User: A phenylalanine lies among the acidic residues of one helix on my target, a plasmid stabilization system protein from Agathobacter. The binder is a nanobody, numbered sequentially along its chain.

Target: MKYNVDISPDAKKELNNYISGAMEFGSESVSKILDAFDECICILETTPNAGFDKLKYIPAKYKVIHLWKHYWMIFQIYEDEHCVKIDYVIDDRQNYGRFVH

Starting nanobody: EVQLVESGGGQVETGGSLRLSCQASGSTFSIILMAWFRQRPGKEREFVATIFSTGDLTTYGSSVKGRFTISRDNAKSTVYLQMNSLKPEDTAVYYCYALQKGRRSWGQGTQVTVSS

Co-folded model of the target and the binder:
């Protein structure tokens, strides 16, 4: 029943950058983004098809889940493999539509 | 589940160095990242450093950047925190943290005391 959740190299780099950015809001913000990420993983493992809002300029094959503040995770569901792949972690204030294929 | 055991804490004088170790056991292949947090007396727990499972993506808290280095040994499922140029304000209980899919694991902590 649980999906296997994989995180792409790009998503890892982006998450790492946003962990660094979160420290501008204080050290406690790093704990909050990590907790939010863990909570998102739990949702994606169990109910990845739940109604998630789409962001502008995101190709229709992707689904999105809110991570923390302005950050979102962009993922695909591969039902044959029972797998969710997180392809990107984006900041909704940036021009993310140009690099998400 | 993952179990985390910290070691390497102790007393050291200002300017000294210590190396903390955190050994993970159990289902360690699912670990996404590991981190160190610390709790100073009378303060909230605060972030120190994080490292992704690949070992090439690290982040440091501003108060320790340039003095502390997080690293990992892939073969031993162990994460290290090299602490150099220690200050009395670094006195804290240091906690190891591991994030795996849908679960968080904390160690019991190791005391670091930096004397002037």
């Amino acid at each position: 029943m649980k999906y296997n959740v994989d995180i792409s190299p790009d998503a890892k780099k982006e998450l790492n950058n946003y962990i660094s950015g979160a420290m501008e809001f204080g050290s406690e913000s790093v704990s909050k983004i990590l907790d939010a990420f863990d909570e998102c993983i739990c949702i994606l493992e169990t109910t990845p098809n739940a109604g998630f809002d789409k962001l502008k300029y995101i190709p229709a094959k992707y689904k999105v889940i809110h991570l923390w503040k302005h950050y979102w995770m962009i993922f695909q569901i591969y039902e044959d493999e029972h797998c969710v792949k997180i392809d990107y972690v984006i900041d909704d204030r940036q021009n993310y539509g140009r690099f998400v294929h | 589940e993952v179990q985390l055991v910290e070691s390497g804490g102790g007393q050291v004088e200002t300017g000294g160095s210590l190396r903390l170790s955190c050994q993970a056991s159990g289902s360690t292949f699912s670990i996404i990242l590991m981190a160190w947090f610390r709790q100073r007396p009378g303060k909230e727990r605060e972030f120190v450093a994080t490292i992704f499972s690949t070992g090439d993506l690290t982040t440091y808290g501003s108060s320790v950047k340039g003095r502390f280095t997080i690293s990992r040994d892939n073969a031993k499922s162990t994460v290290y925190l090299q602490m150099n140029s220690l200050k009395p304000e670094d006195t804290a209980v240091y906690y190891c943290y591991a994030l795996q899919k849908g679960r968080r694991s904390w160690g019991q902590g190791t005391q670091v005391t930096v004397s002037s």

How do they meet?

Expert: All structures and binding effects here are computed, not measured, and may be mistaken. That phenylalanine, target Phe37, touches binder Ile32 and Leu99. The nanobody's CDR2 loop lies along the helix running from target Lys12 to Met23, while CDR3 reaches target Asp35, Asp38 and a nearby strand. Each variant is compared with the incumbent, the best design so far.

User: Is the Gln100Gly variant a stronger or weaker binder than the starting design?

Expert: Much stronger, by prediction, and it becomes the incumbent. Glutamine and glycine at this CDR3 position both only graze target Asp38, so the contacts do not explain the gain.

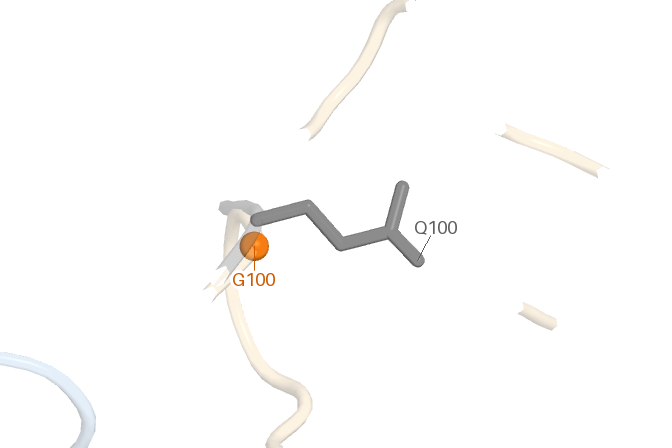
Gln100Gly, with the old side chain gray and the new orange; target residues are blue in close-ups, but none is near enough here. In every panel, a dashed line is a polar contact in that particular model; only those that persist from model to model count as bonds in the text.

User: How do Tyr97Phe and Gly102Val together change binding?

Expert: They erode predicted binding, so the incumbent stays. In CDR3, Tyr97 rests against target Leu34, which phenylalanine hardly reaches. Gly102 skims target Asp38, Ile41 and Cys42, valine only Asp38. Binder Arg103 also trades its backbone hydrogen bond to Asp38 for a salt bridge. Either substitution could be responsible.

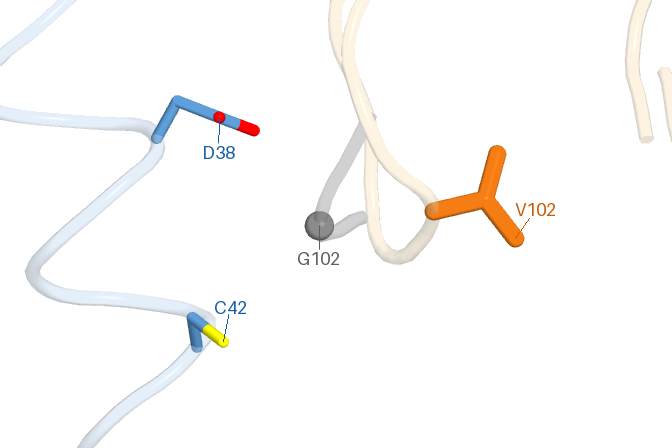
Gly102Val with target Asp38 and Cys42.

User: Does Thr54Leu make the binder stick better?

Expert: No, predicted binding worsens, and it is dropped. Thr54 in CDR2 hydrogen-bonds to target Lys12, whereas leucine merely brushes it. A larger, greasy side chain may sit poorly beside that charged residue.

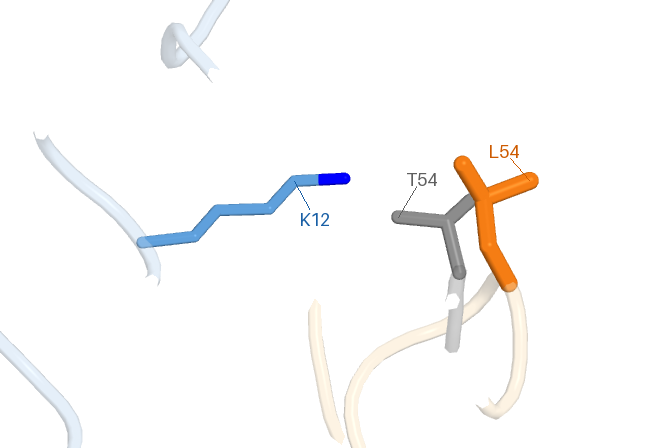
Thr54Leu with target Lys12.

User: Do Phe52Thr and Lys101Leu leave binding unchanged?

Expert: No, computed binding goes down, so neither is kept. Phe52 in CDR2 lies across target Lys12, Leu15 and Asn16; the smaller threonine reaches only Asn16. Lys101 in CDR3 hydrogen-bonds to target Asn4 and the Val5 backbone and touches Ile41. Leucine's side chain cannot form such bonds and leans on target Ile7 instead. Both sites suffer, so the blame cannot be divided.

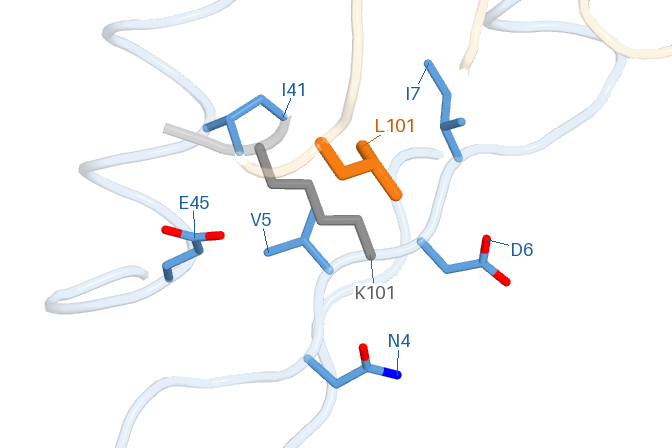
Lys101Leu with target Asn4, Val5, Asp6, Ile7, Ile41 and Glu45.

User: What is the binding consequence of Phe52Met?

Expert: Essentially unaltered binding is predicted, and Phe52 stays. Methionine keeps target Lys12 and Asn16 but loses Leu15. Its long, flexible, nonpolar chain plausibly covers enough of the helix to stand in for the ring.

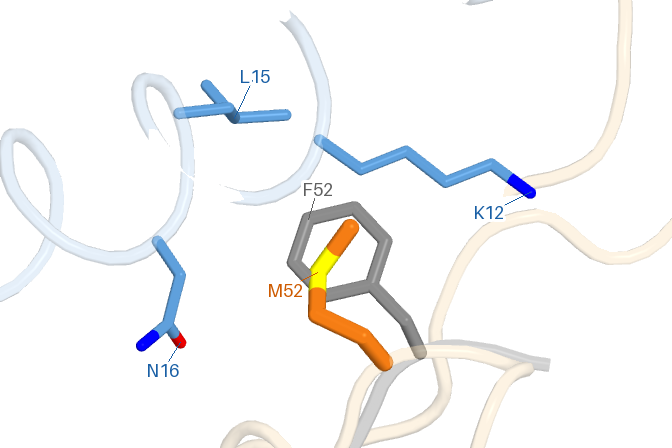
Phe52Met with target Lys12, Leu15 and Asn16.

User: Would you expect Leu57Asp with Lys101Arg to destabilise the complex?

Expert: Yes, it is predicted to be less stable, and the pair is dropped. Leu57 in CDR2 nestles against target Lys12, Lys13 and Asn16. Aspartate scarcely meets them despite its opposite charge to the lysines, suggesting that this spot favors nonpolar contact with their stems. Arg101 gives up the strand hydrogen bonds for a salt bridge to target Glu45, which may also cost something.

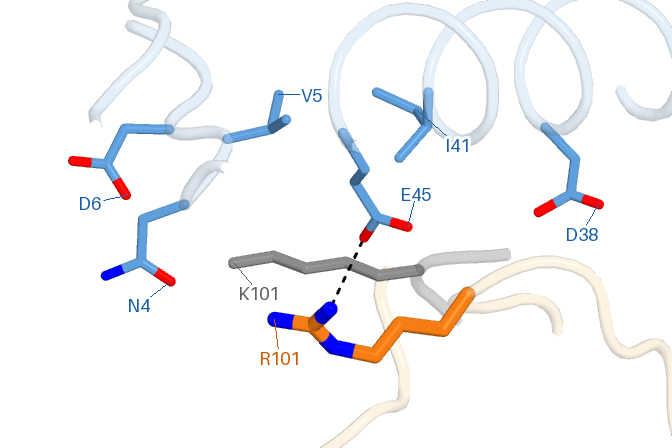
Lys101Arg with target Asn4, Val5, Asp6, Asp38, Ile41 and Glu45.

User: Is the variant with Phe52Tyr and Leu57Phe stronger or weaker?

Expert: Weaker in the predictions, so the incumbent holds. Tyr52 retains only target Lys12, losing Leu15 and Asn16. Phe57 touches target Pro9, Lys12 and Lys13, with a backbone hydrogen bond to Asn16. Farther off, binder Phe47 and Lys101 lose hydrogen bonds to target Ser27 and Val5. Enlarging both neighbors may shift how the nanobody sits.

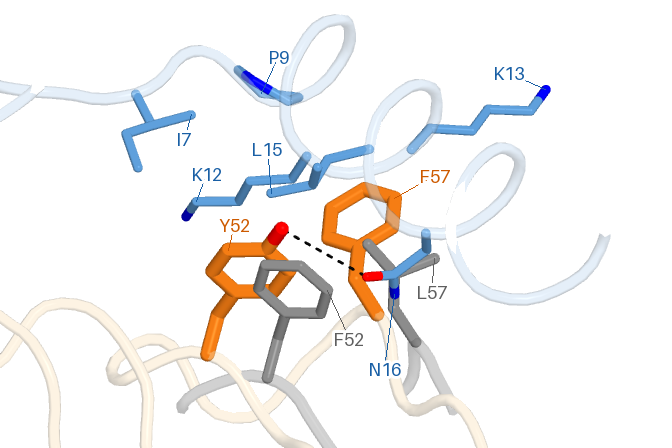
Leu57Phe and Phe52Tyr with target Ile7, Pro9, Lys12, Lys13, Leu15 and Asn16.

User: What do Thr59Leu and Gly102His do to binding?

Expert: They sharply erode predicted binding and are discarded. Thr59 in CDR2 hydrogen-bonds to target Asn16 and Ser20 while touching Ile19 and Ser20. Leucine keeps the touch but, lacking a hydroxyl, loses the bonds. His102 only skims target Ile41 and Glu45, and binder Phe52 and Leu57 lose contact with Leu15 and Asn16 respectively. The missing hydroxyl is a plausible cause, though it is not isolated.

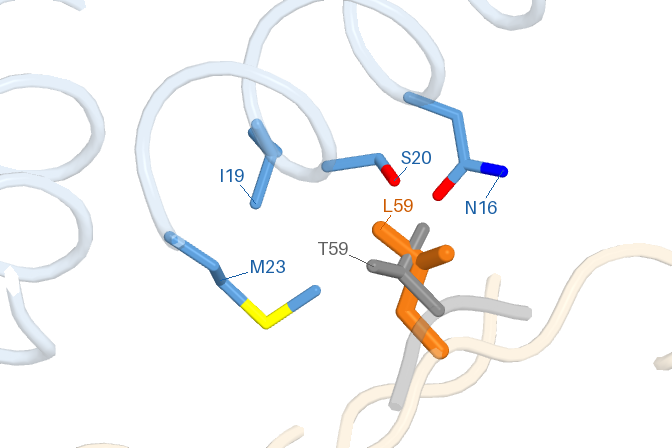
Thr59Leu with target Asn16, Ile19, Ser20 and Met23.

User: Does Thr54Gly improve binding?

Expert: No, predicted binding stays roughly where it is, and Thr54 remains. Glycine loses the hydrogen bond to target Lys12 and makes no lasting contact. That bond therefore seems dispensable, and leucine's penalty here more likely comes from its bulk or greasiness.

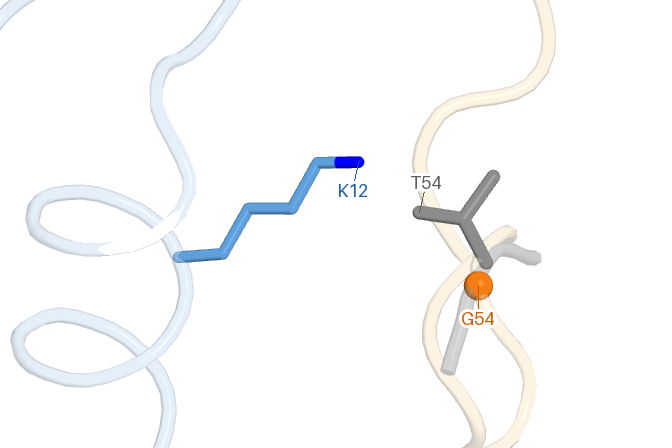
Thr54Gly with target Lys12.

User: Is binding unchanged by Phe52Leu?

Expert: No, predicted binding falls steeply, and Phe52 stays. The complex can no longer be modelled reliably, so there are no new contacts to compare with the ring's hold on target Lys12, Leu15 and Asn16. Since methionine is tolerated, being nonpolar seems insufficient; leucine's shorter, branched shape may not fit.

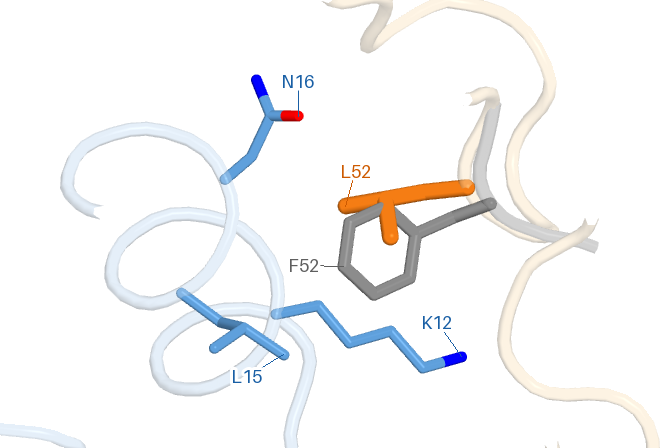
Phe52Leu with target Lys12, Leu15 and Asn16.

User: How would you summarise the effect of Arg104Gln?

Expert: Enhanced binding is predicted, making this the new incumbent. Arg104 in CDR3 forms a salt bridge with target Asp35 and lies against Asp38. Glutamine keeps the Asp38 contact and hydrogen-bonds to Asp35 instead. A shorter, neutral amide may fit better and cost less to pull out of water, even beside acidic residues.

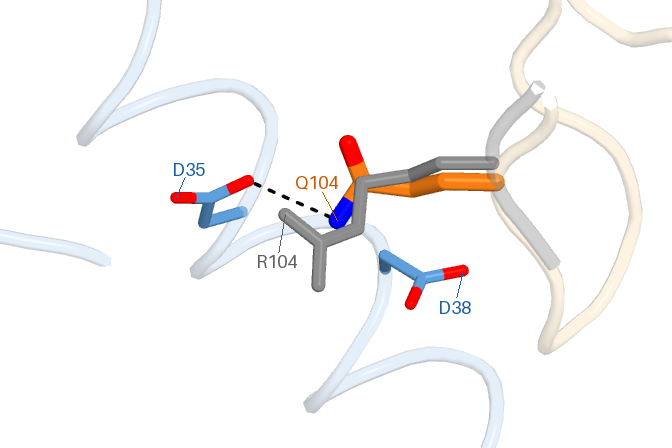
Arg104Gln with target Asp35 and Asp38.

User: Should Ser53Asp with Arg103Gly destabilise the complex?

Expert: No, the complex is predicted to be stabilised, and both join the incumbent. Ser53 in CDR2 has no steady partner, but aspartate forms a salt bridge with target Lys12, while binder Thr54 loses its bond to that lysine. Binder Phe52 also gains target Ile19. In CDR3, Gly103 gives up arginine's backbone hydrogen bond to target Asp38. The charge pairing is an attractive explanation, but the gain belongs to both substitutions together.

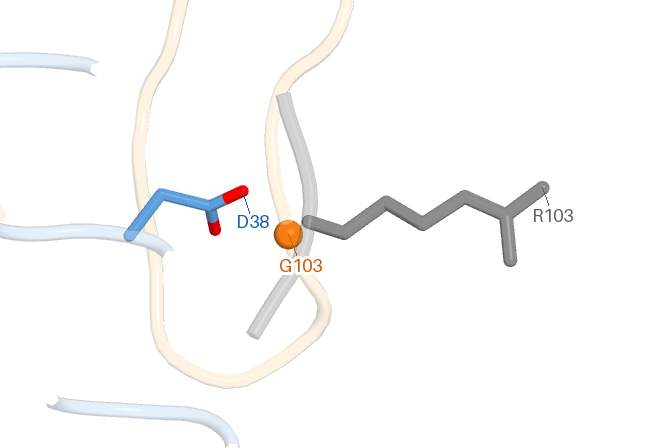
Arg103Gly with target Asp38.

User: Do Leu57Phe and Gly103Lys make a stronger or weaker binder?

Expert: Far weaker, as modelled, and neither is kept. Phe57 meets the same target Lys12, Lys13 and Asn16 as leucine, and Lys103 grazes Asp38 as glycine does. Binder Gln104 stops resting on Asp38, while binder Phe47 gains contact with target Ser27. These small shifts hardly explain so large a drop.

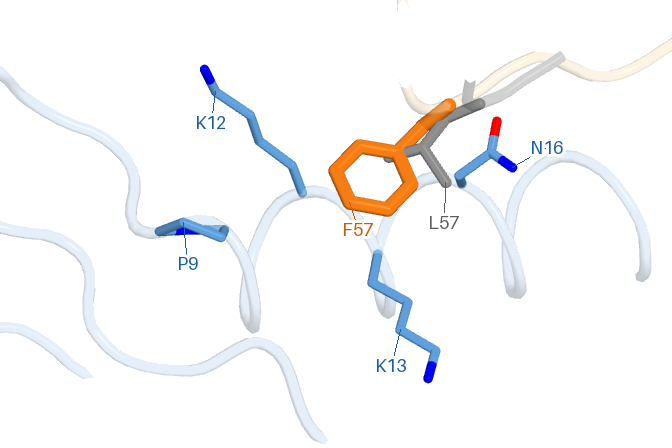
Leu57Phe with target Pro9, Lys12, Lys13 and Asn16.

User: How does binding respond to Phe29Ser with Gly100Gln?

Expert: Predicted binding is left about as is, and the incumbent stays. Position 29 in CDR1 makes no steady target contact either way. Gly100 skims target Asp38 and Ile41, glutamine only Asp38. This reverses the earlier large gain's substitution without evident cost, so glycine's benefit may depend on the surrounding sequence, or Ser29 may compensate.

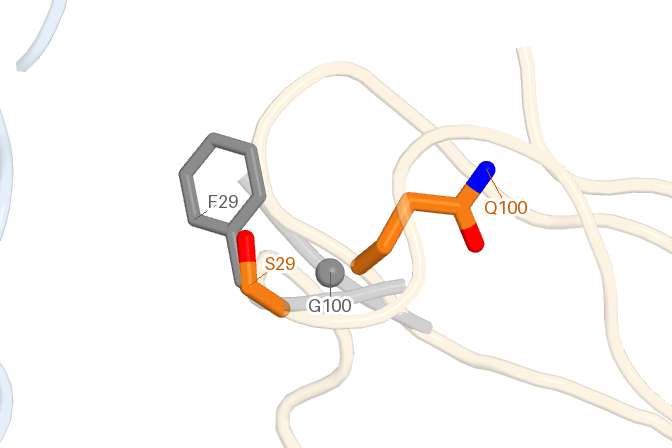
Gly100Gln and Phe29Ser, with no target residue near enough to draw.

User: Do Phe52His and Leu99Met help the binder stick?

Expert: No, they make predicted binding much worse and are dropped. Phe52 spans target Lys12, Leu15, Asn16 and Ile19, but the smaller, more polar histidine keeps only Asn16. In CDR3, Met99 retains target Phe37 and Asp38 but loses Leu34. Nonpolar contact shrinks on both helices, and either loss may matter.

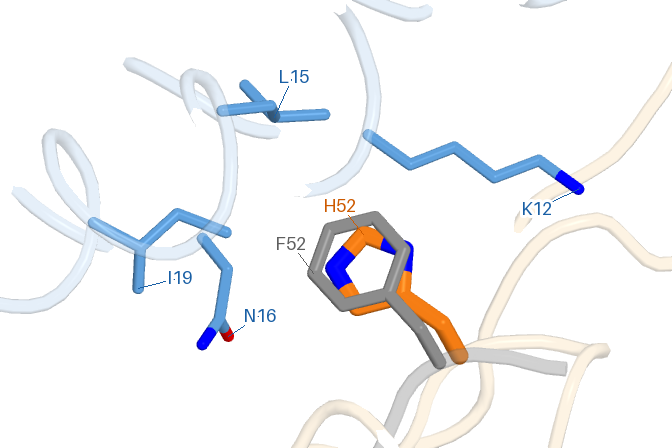
Phe52His with target Lys12, Leu15, Asn16 and Ile19.

User: Do Gly100Leu and Gly103Arg leave binding where it is?

Expert: No, computed binding declines, so both glycines stay. Leu100 only brushes target Asp38, and Arg103 regains the backbone hydrogen bond to it. However, binder Ile32 loses target Phe37 and binder Leu99 loses Leu34. The added bulk may pull CDR3 and its neighbors off this hydrophobic patch.

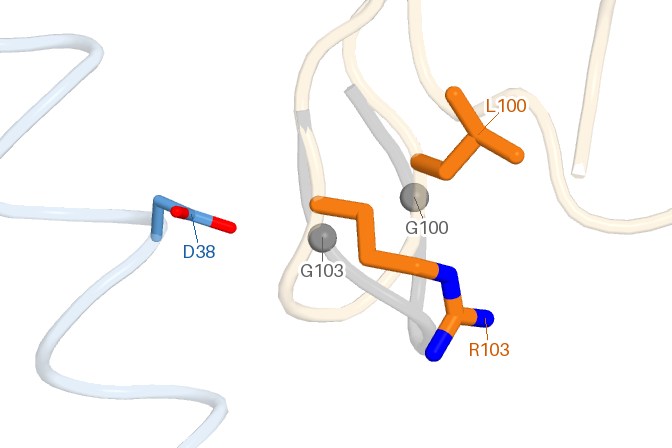
Gly103Arg and Gly100Leu with target Asp38.

User: What does Phe52Glu mean for binding?

Expert: Greatly reduced binding is predicted, and Phe52 stays. Glutamate touches target Lys12 and Asn16 but loses Leu15 and Ile19. Binder Leu57, Thr58 and Leu99 also lose their holds on target Lys12, Asn16 and Leu34 respectively. Methionine is tolerated with the same direct partners, so placing a charge against this partly greasy surface is the likely problem.

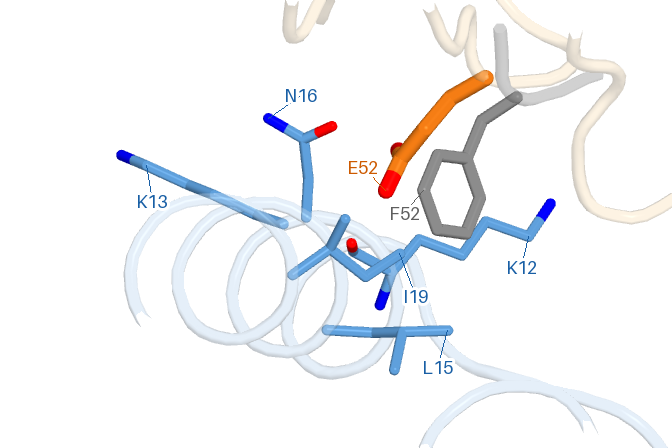
Phe52Glu with target Lys12, Lys13, Leu15, Asn16 and Ile19.

User: Would Gly103Tyr destabilise the complex?

Expert: No, predicted stability stays about the same, and Gly103 remains. Where glycine only grazes target Asp38, tyrosine makes a backbone hydrogen bond to it. That bond apparently adds little, and the position has room for a large side chain.

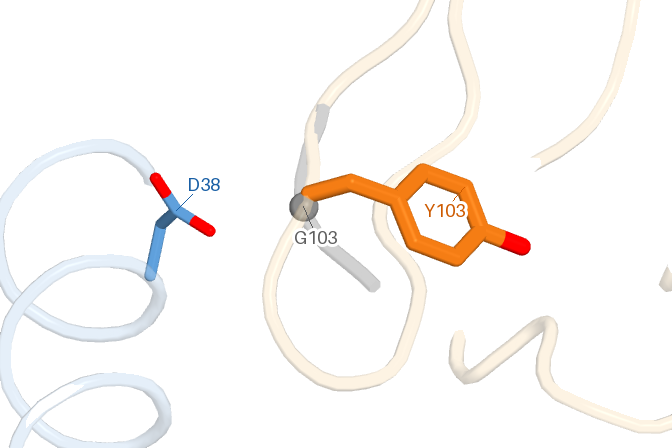
Gly103Tyr with target Asp38.

User: Which design comes out best overall?

Expert: The one carrying Ser53Asp, Gln100Gly, Arg103Gly and Arg104Gln. It is predicted to bind far better than the starting nanobody, with a confidently modelled interface.

Final sequence: EVQLVESGGGQVETGGSLRLSCQASGSTFSIILMAWFRQRPGKEREFVATIFDTGDLTTYGSSVKGRFTISRDNAKSTVYLQMNSLKPEDTAVYYCYALGKGGQSWGQGTQVTVSS

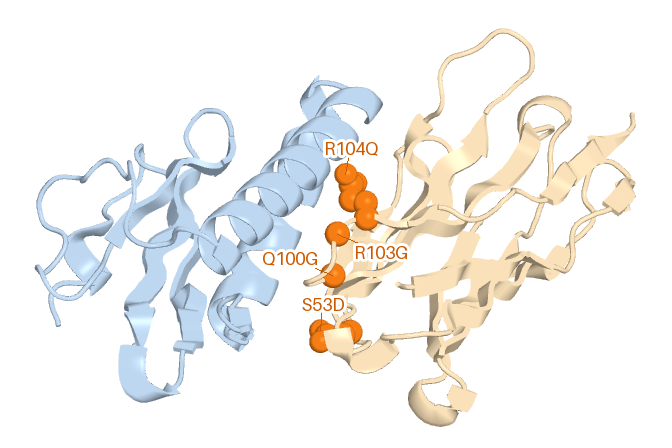
The whole final complex, with the target pale blue, the binder pale orange and side chains that differ from the start as orange spheres.

User: What does this target want from a binder?

Expert: The predictions favor nonpolar cover on both helices, edged with well-placed polar groups. Against target Lys12, Leu15, Asn16 and Ile19, they favor phenylalanine at binder position 52, with methionine a workable substitute. Beside it they favor Leu57, the hydroxyl of Thr59 for target Asn16, and Asp53 for Lys12, though these rest on paired substitutions.

Around target Leu34 and Phe37, the favored design keeps binder Ile32, Leu33, Phe37, Tyr97 and Leu99, while framework Phe47 covers target Met23 and Val30. Of these, only Tyr97 and Leu99 are varied, and never alone. Binder Lys101 reaches target Asn4, Val5 and Asp6, and glutamine is preferred to arginine at 104, facing Asp35 and Asp38. Glycine suits 100 and 103, but neither looks indispensable.

The predictions argue against leucine or glutamate at 52 and leucine at 54. More tentatively, they disfavor threonine, tyrosine or histidine at 52, aspartate or phenylalanine at 57, and replacing Thr59, Lys101 or Gly102. They also caution against choosing by charge alone, since a salt bridge does not always outperform a neutral side chain that fits.